# Mutating a minibinder against thymidylate synthase

The target was thymidylate synthase from Lentisphaerota, possibly a single domain of it.

Target sequence: MELKAKTVIARSPDQESAYLDGEIVMMNVENGNYYNFNEVGTRIWELIEKNPLTIEEIAEKIFEEFEVTREVSLEDTIKFSKKIYEWGLIKVQ

Starting binder: SRLIVIEKAAEILKDFIEEFIEEEPEEEDYEEILEELEDALERLEEEVEELKEEEEEPFGARDPVGYIPVKFKNKKIGRKFIKAIRKASQ

Structure prediction before any mutation:
Amino acid sequence: MELKAKTVIARSPDQESAYLDGEIVMMNVENGNYYNFNEVGTRIWELIEKNPLTIEEIAEKIFEEFEVTREVSLEDTIKFSKKIYEWGLIKVQ
Amino acid sequence: SRLIVIEKAAEILKDFIEEFIEEEPEEEDYEEILEELEDALERLEEEVEELKEEEEEPFGARDPVGYIPVKFKNKKIGRKFIKAIRKASQ
Repeated sequence: MELKAKTVIARSPDQESAYLDGEIVMMNVENGNYYNFNEVGTRIWELIEKNPLTIEEIAEKIFEEFEVTREVSLEDTIKFSKKIYEWGLIKVQ
Repeated sequence: SRLIVIEKAAEILKDFIEEFIEEEPEEEDYEEILEELEDALERLEEEVEELKEEEEEPFGARDPVGYIPVKFKNKKIGRKFIKAIRKASQ
């Protein structure tokens, strides 16, 4: 699946998470794999807690909150989303 | 940082193992679970050493997500460990 700026993403329902040193540690309940998110990944995960968002909406928030360009924010948000989609942590709507 | 998160996860797992040995000697599959916990601790400690050997870039152009090299066949224990992390962080 190709993820783009207009793609809407949402959390998958089968995750358990915890904060550790201000970053998220996560376990996928279906496969038992553990992951950690850094500061940016943690913030992206928080942004989709209640509502699905488009990747560009997420990237705009990251641009506003971190010292990155708008282009880098979008590119990195797409890359991050592709990875966690492949790991089953998010779904596309 | 990932190094700090993994170090803290290893410390929490170490405490979790000590509690498991003291409090759960009659747990079904006790020996298999203990082996999984000890293997997981070894993997976390190896990851810590690998991360210490890596030169970190001056600022984090790092991937926002990483794989933690821990996996439990017994999913009940996996859920208990993530909850132990949650408890220790609060």

All structures and outcomes were computed rather than measured, with each effect judged by comparing predicted interfaces.

## Step 1: Position 1

Mutating the binder's serine 1 to leucine scored below the starting design, which remained the running best. Ser1, at the N-terminus, had made a backbone hydrogen bond to the target's Glu23. Leucine lost that bond and only grazed the glutamate, probably a poor neighbor for a hydrocarbon side chain.

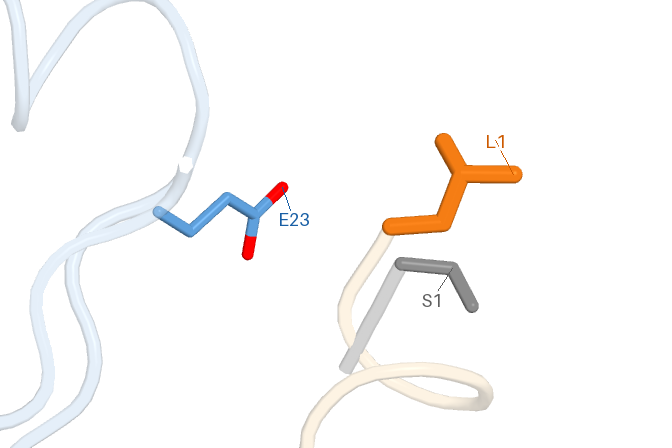
Serine 1 to leucine beside the target's Glu23, with the old side chain in gray, the new one in orange and target residues in blue. Dashes in these pictures mark polar contacts in a single prediction; some don't hold up in repeat predictions, and the text doesn't count them.

## Step 2: Position 68

The mutation of isoleucine 68 to glutamate was strongly disfavored by the calculation and was dropped. In its loop, Ile68 had rested against the target's Val25, Tyr34, Tyr35 and Asn36, with a backbone-to-backbone hydrogen bond to Tyr34. The variant could not be placed reliably on the target, plausibly because this largely nonpolar patch could not accommodate a charge.

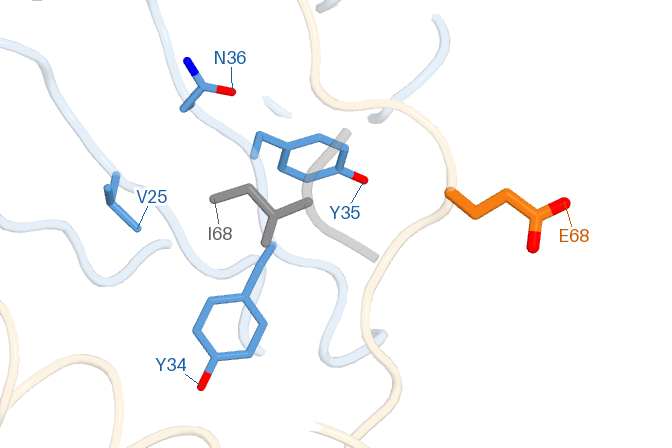
Isoleucine 68 to glutamate, laid onto the earlier pose, with the target's Val25, Tyr34, Tyr35 and Asn36.

## Step 3: Position 85

Shortening isoleucine 85 to valine, in the third helix, scored below the running best and was not kept. Both residues touched the target's Ala18 and Leu20, although the binder's Arg79 lost contact with the target's Met27. With one carbon fewer, valine may have filled the space less snugly.

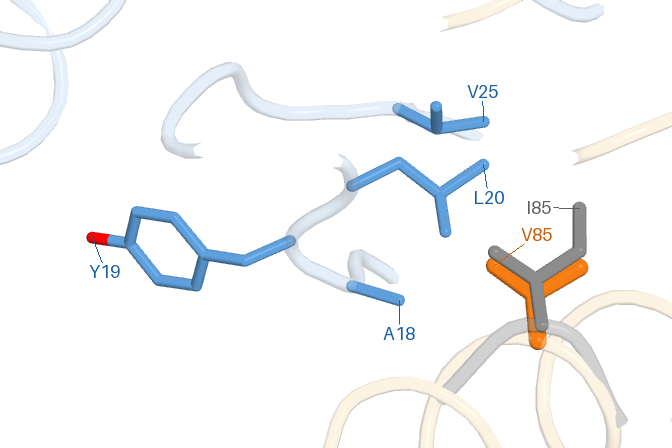
Isoleucine 85 to valine near the target's Ala18, Tyr19, Leu20 and Val25.

## Step 4: Position 67

Changing tyrosine 67 to methionine scored above the running best and was carried forward. From the binder's strand, Tyr67 had touched the target's Asn33 and Tyr35 and hydrogen-bonded to Asn33. Methionine gave up Asn33, kept Tyr35 and reached Trp87, while the binder's Ile82 gained contact with the target's Met27. A flexible chain may have fitted this aromatic surface better than a rigid ring.

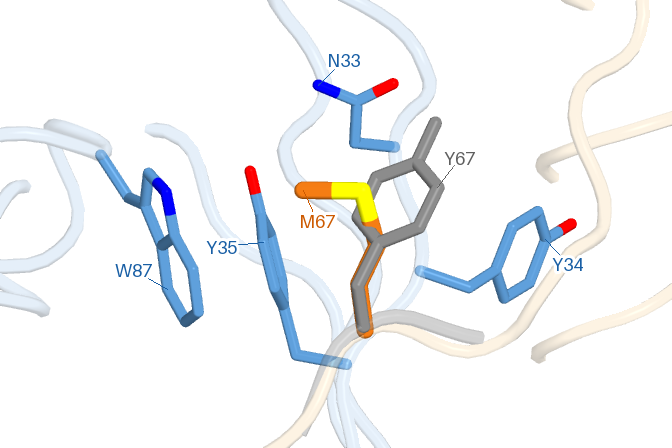
Tyrosine 67 to methionine with the target's Asn33, Tyr34, Tyr35 and Trp87.

## Step 5: Position 78

The calculation disfavored glycine 78 to isoleucine, so glycine stayed. In the third helix, Gly78 had made a backbone hydrogen bond to the target's Tyr34; isoleucine instead leaned on Met27 and Val29. The binder's first helix gained contacts with the target's Asn36 and Tyr34 but lost one with Asp21, and binder Ile68 left target Val25 and Tyr35. The added bulk appeared to shift the whole binder.

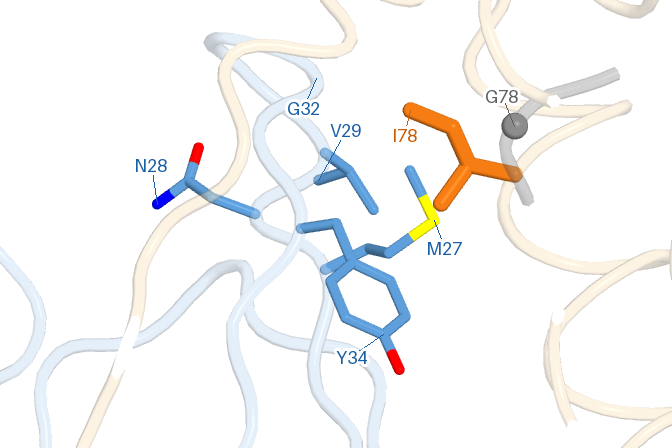
Glycine 78 to isoleucine among the target's Met27, Asn28, Val29, Gly32 and Tyr34.

## Step 6: Position 72

With phenylalanine 72 mutated to isoleucine, the design scored below the running best and was set aside. This loop position still touched the target's Tyr34, but perhaps less effectively without a broad aromatic face. The binder's Arg79 and Ile82 both lost the target's Met27, with Arg79 meeting Val29 instead.

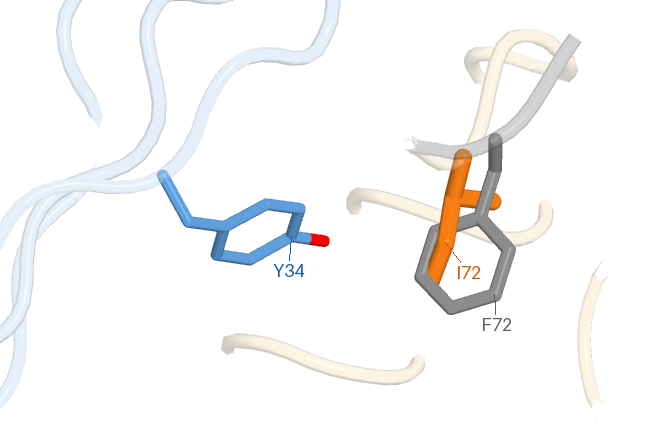
Phenylalanine 72 to isoleucine beside the target's Tyr34.

## Step 7: Positions 61 and 72

Combining alanine 61 to methionine with phenylalanine 72 to isoleucine was disfavored, and neither mutation was retained. Loop position 61 had no consistent target contact before or after. Ile72 again touched the target's Tyr34, and both contacts with Met27 again disappeared, despite new ones with Ala18 and Leu20. Given step 6, the mutation at 72 was the likelier cause.

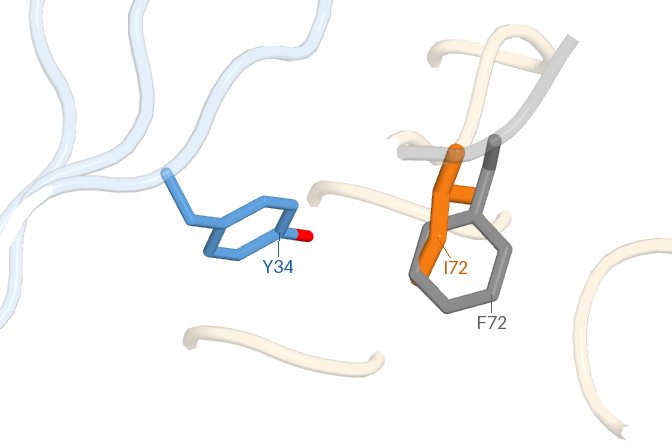
Phenylalanine 72 to isoleucine in the double mutant, beside the target's Tyr34.

## Step 8: Position 67

Replacing methionine 67 with glutamine scored about level with the running best, so methionine remained. Glutamine kept the target's Tyr35 but not Trp87, and the binder's Lys71 lost a hydrogen bond to the target's Asn33. The Trp87 contact therefore seemed dispensable here, and the gain in step 4 may have owed more to replacing the ring with a flexible chain.

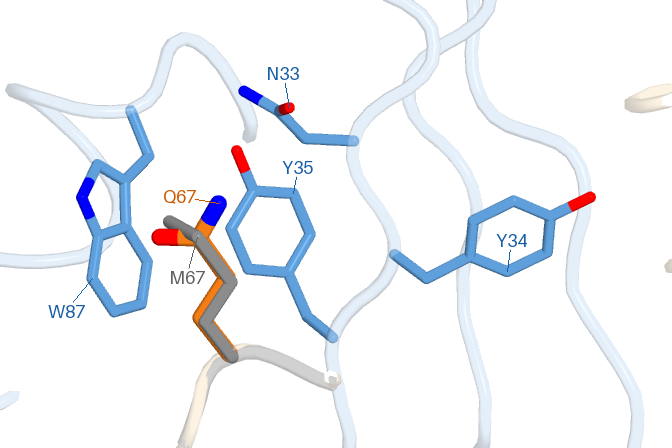
Methionine 67 to glutamine with the target's Asn33, Tyr34, Tyr35 and Trp87.

## Step 9: Position 8

The calculation was indifferent to lysine 8 to leucine, and the running best stood. From the first helix, Lys8 had touched the target's Leu20 and formed a salt bridge with Asp21; leucine retained only Leu20. Either the salt bridge contributed little, as is common near solvent, or nonpolar packing compensated for it.

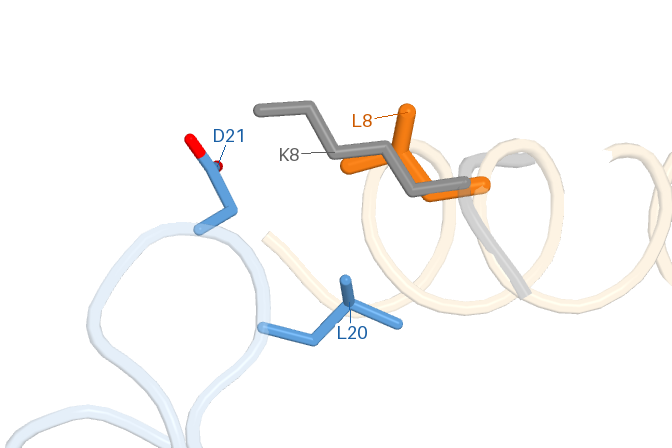
Lysine 8 to leucine near the target's Leu20 and Asp21.

## Step 10: Position 70

The mutation of valine 70 to asparagine scored far below the running best and was discarded. Both side chains touched the target's Tyr34, but the binder's neighboring Lys71 lost its hydrogen bonds to target Asn31 and Asn33. Binder Ile82 also traded target Met27 for Ala18. A polar amide probably suited the tyrosine ring poorly and unsettled this loop.

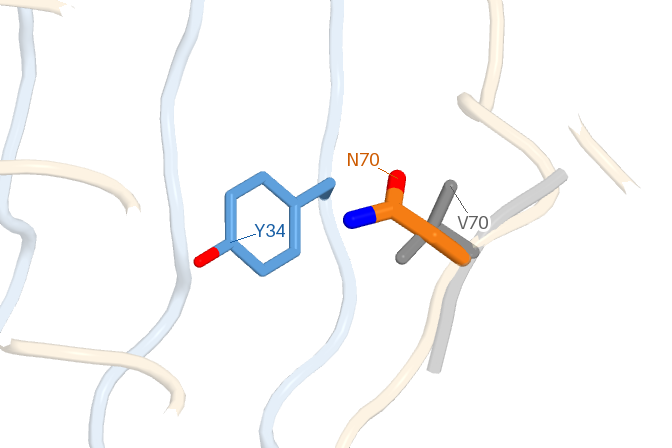
Valine 70 to asparagine beside the target's Tyr34.

## Step 11: Position 81

Turning phenylalanine 81 into aspartate was heavily disfavored, leaving the running best unchanged. Phe81 had reached from the third helix to the target's Tyr34, and the variant yielded no dependable bound arrangement. A short, charged side chain likely disrupted the hydrophobic cluster around that tyrosine, and possibly the binder's own core.

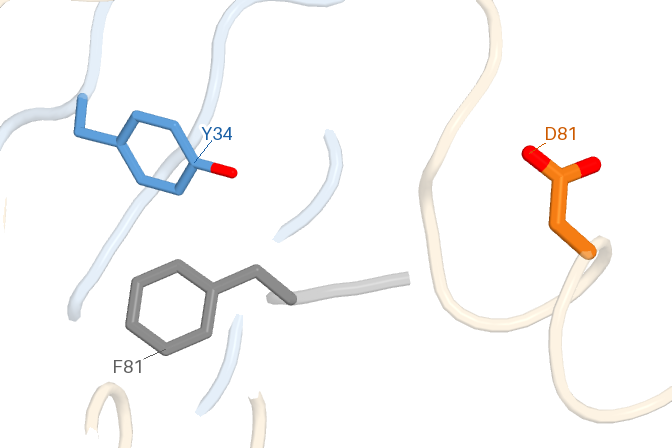
Phenylalanine 81 to aspartate, laid onto the earlier pose, beside the target's Tyr34.

## Step 12: Position 86

Substituting arginine 86 to proline scored far below the running best and went no further. Arg86 had formed a salt bridge with the target's Glu16, hydrogen-bonded to the Ser17 backbone and rested on Ala18. Proline only brushed Ala18 and Tyr19, and the binder's Ser89 lost its hydrogen bond to the target's Tyr19 backbone. Besides removing the polar contacts, proline may have distorted the third helix.

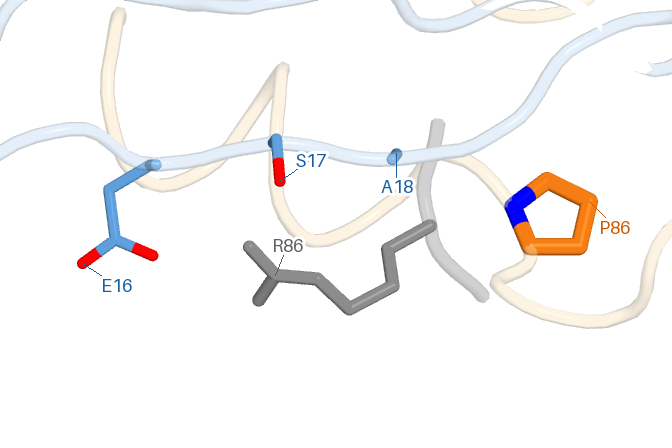
Arginine 86 to proline near the target's Glu16, Ser17 and Ala18.

## Step 13: Positions 61 and 79

Together, alanine 61 to methionine and arginine 79 to leucine were favored by the calculation and gave the new running best. Unlike alanine, Met61 reached the target's Val40, Ile62, Ser73 and Asp76. In the third helix, Leu79 kept arginine's contact with target Met27 and added Val29. Binder Gly60 gained a backbone hydrogen bond to target Asn38, while binder Ile82 lost target Ser17. Added nonpolar packing plausibly helped, but neither mutation could be credited alone.

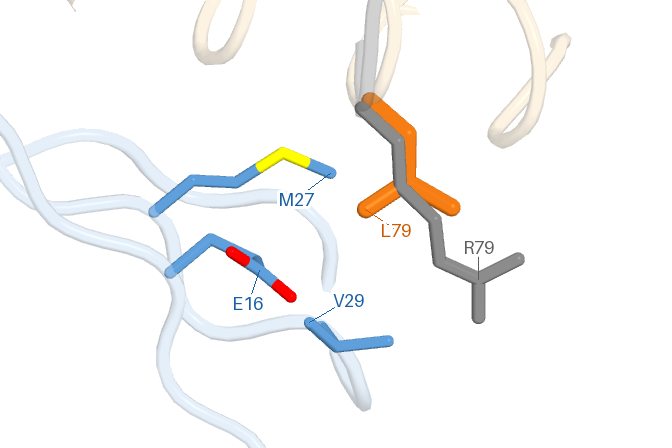
Arginine 79 to leucine near the target's Glu16, Met27 and Val29.

## Step 14: Position 75

Mutating lysine 75 to proline scored much the same as the running best and was not adopted. Lys75, in the third helix, had hydrogen-bonded to the backbone of the target's Glu30, whereas proline made no lasting contact. That bond seemed to matter little, as did the contacts that binder Gly60 and Lys71 lost with target Asn38 and Asn33.

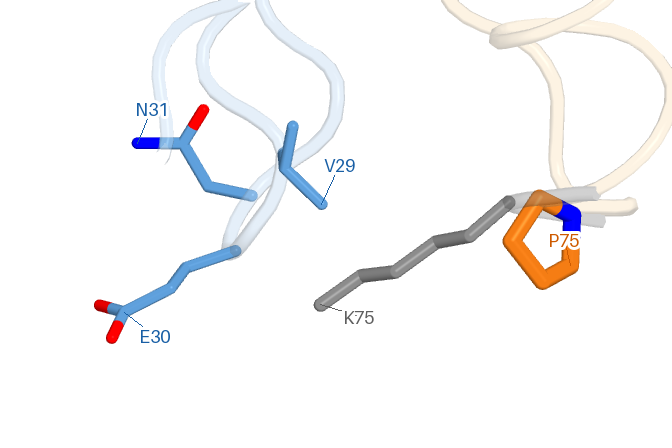
Lysine 75 to proline near the target's Val29, Glu30 and Asn31.

## Step 15: Position 65

The calculation strongly disfavored valine 65 to phenylalanine, so valine was retained. From the binder's strand, Val65 had nestled among the target's Phe37, Phe80, Lys83, Ile84 and Trp87. Phenylalanine kept all but Ile84, while binder Gly60 and Lys71 lost hydrogen bonds to target Asn38 and Asn33. The ring was probably too large to sit deeply in this pocket.

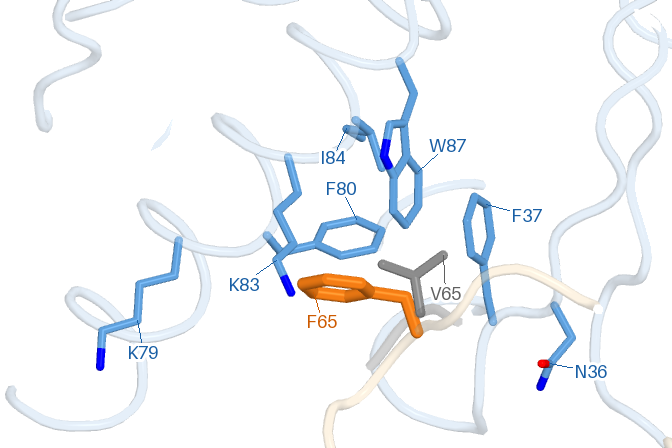
Valine 65 to phenylalanine among the target's Phe37, Phe80, Lys83, Ile84 and Trp87.

## Step 16: Position 79

Exchanging leucine 79 to isoleucine made no clear difference to the calculation, and leucine stayed. Isoleucine kept the target's Met27 but lost Val29. Binder Ile82 regained target Ser17, and binder Lys71 stopped resting on target Asn33. Either branched side chain appeared adequate, suggesting that the Val29 contact was not essential.

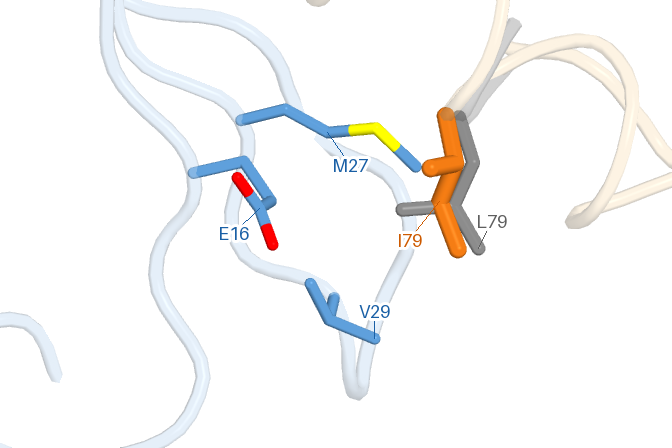
Leucine 79 to isoleucine near the target's Glu16, Met27 and Val29.

## Step 17: Position 64

The mutation of proline 64 to methionine scored above the running best and took its place. Pro64, in the loop before the strand, had touched the target's Phe80 and made a backbone-to-backbone hydrogen bond with Asn38. Methionine preserved both and added packing against Asn38, Val40 and Asp76. Its longer reach probably filled unused space, outweighing the loss of binder Gly60's hydrogen bond to target Asn38.

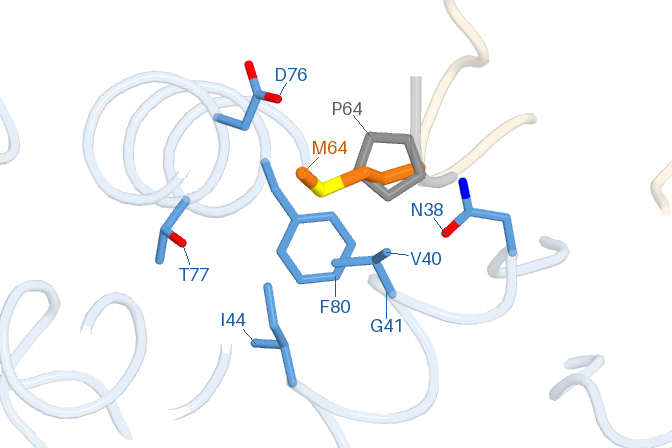
Proline 64 to methionine with the target's Asn38, Val40, Asp76 and Phe80.

## Step 18: Position 75

Changing lysine 75 to arginine scored on a par with the running best, so lysine remained. Arginine touched the target's Val29 and Glu30 and hydrogen-bonded to both backbones, where lysine had bonded only to Glu30. Binder Met61 also picked up target Val40, Ile62 and Val68. As in step 14, changing the contacts at position 75 had little effect.

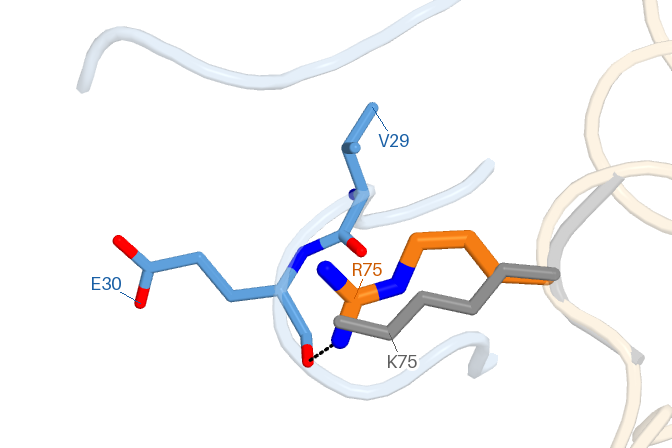
Lysine 75 to arginine beside the target's Val29 and Glu30.

## The resulting design

The best design came from step 17 and carried four mutations: alanine 61 to methionine, proline 64 to methionine, tyrosine 67 to methionine and arginine 79 to leucine. It scored far above the start, with a confidently predicted interface, although Met61 made no consistent target contact in it.

Final binder: SRLIVIEKAAEILKDFIEEFIEEEPEEEDYEEILEELEDALERLEEEVEELKEEEEEPFGMRDMVGMIPVKFKNKKIGLKFIKAIRKASQ

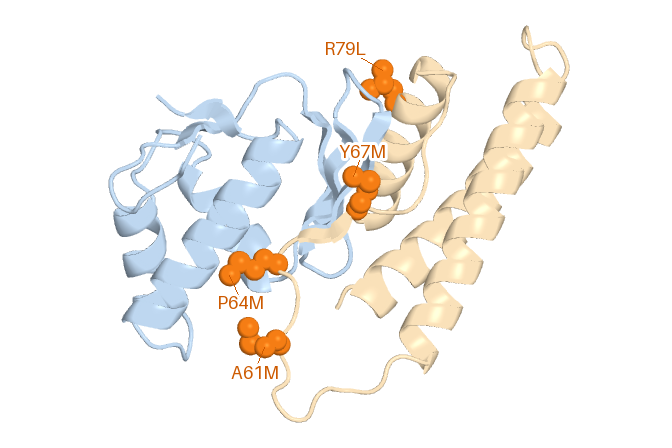
The final complex, with the target in pale blue, the binder in pale orange and the side chains that differ from the start as orange spheres.

## What the predictions favored

The predictions favored a hydrophobic cluster around the target's Tyr34, formed by the binder's Ile68, Val70, Phe72 and Phe81, with Gly78 allowing close approach. Charge at 68 or 81 and a polar amide at 70 were among the costliest changes. Losing the ring at 72 or adding bulk at 78 was also disfavored.

Along the binder's strand and its flanking loops, backbone hydrogen bonds paired positions 64, 66 and 68 with the target's Asn38, Asn36 and Tyr34. Here the calculation preferred a long nonpolar side chain at 64, compact valine rather than a ring at 65, and flexible methionine or glutamine over tyrosine at 67.

In the third helix, it favored isoleucine over valine at 85 and arginine over proline at 86, facing the target's Glu16. Leucine and isoleucine served equally at 79. Serine was preferred to leucine at the N-terminus, while binder positions 8 and 75 tolerated the substitutions tried. Overall, the predictions favored closely fitted nonpolar side chains that preserved the backbone pairing, and disfavored polarity or excess bulk in the packed center.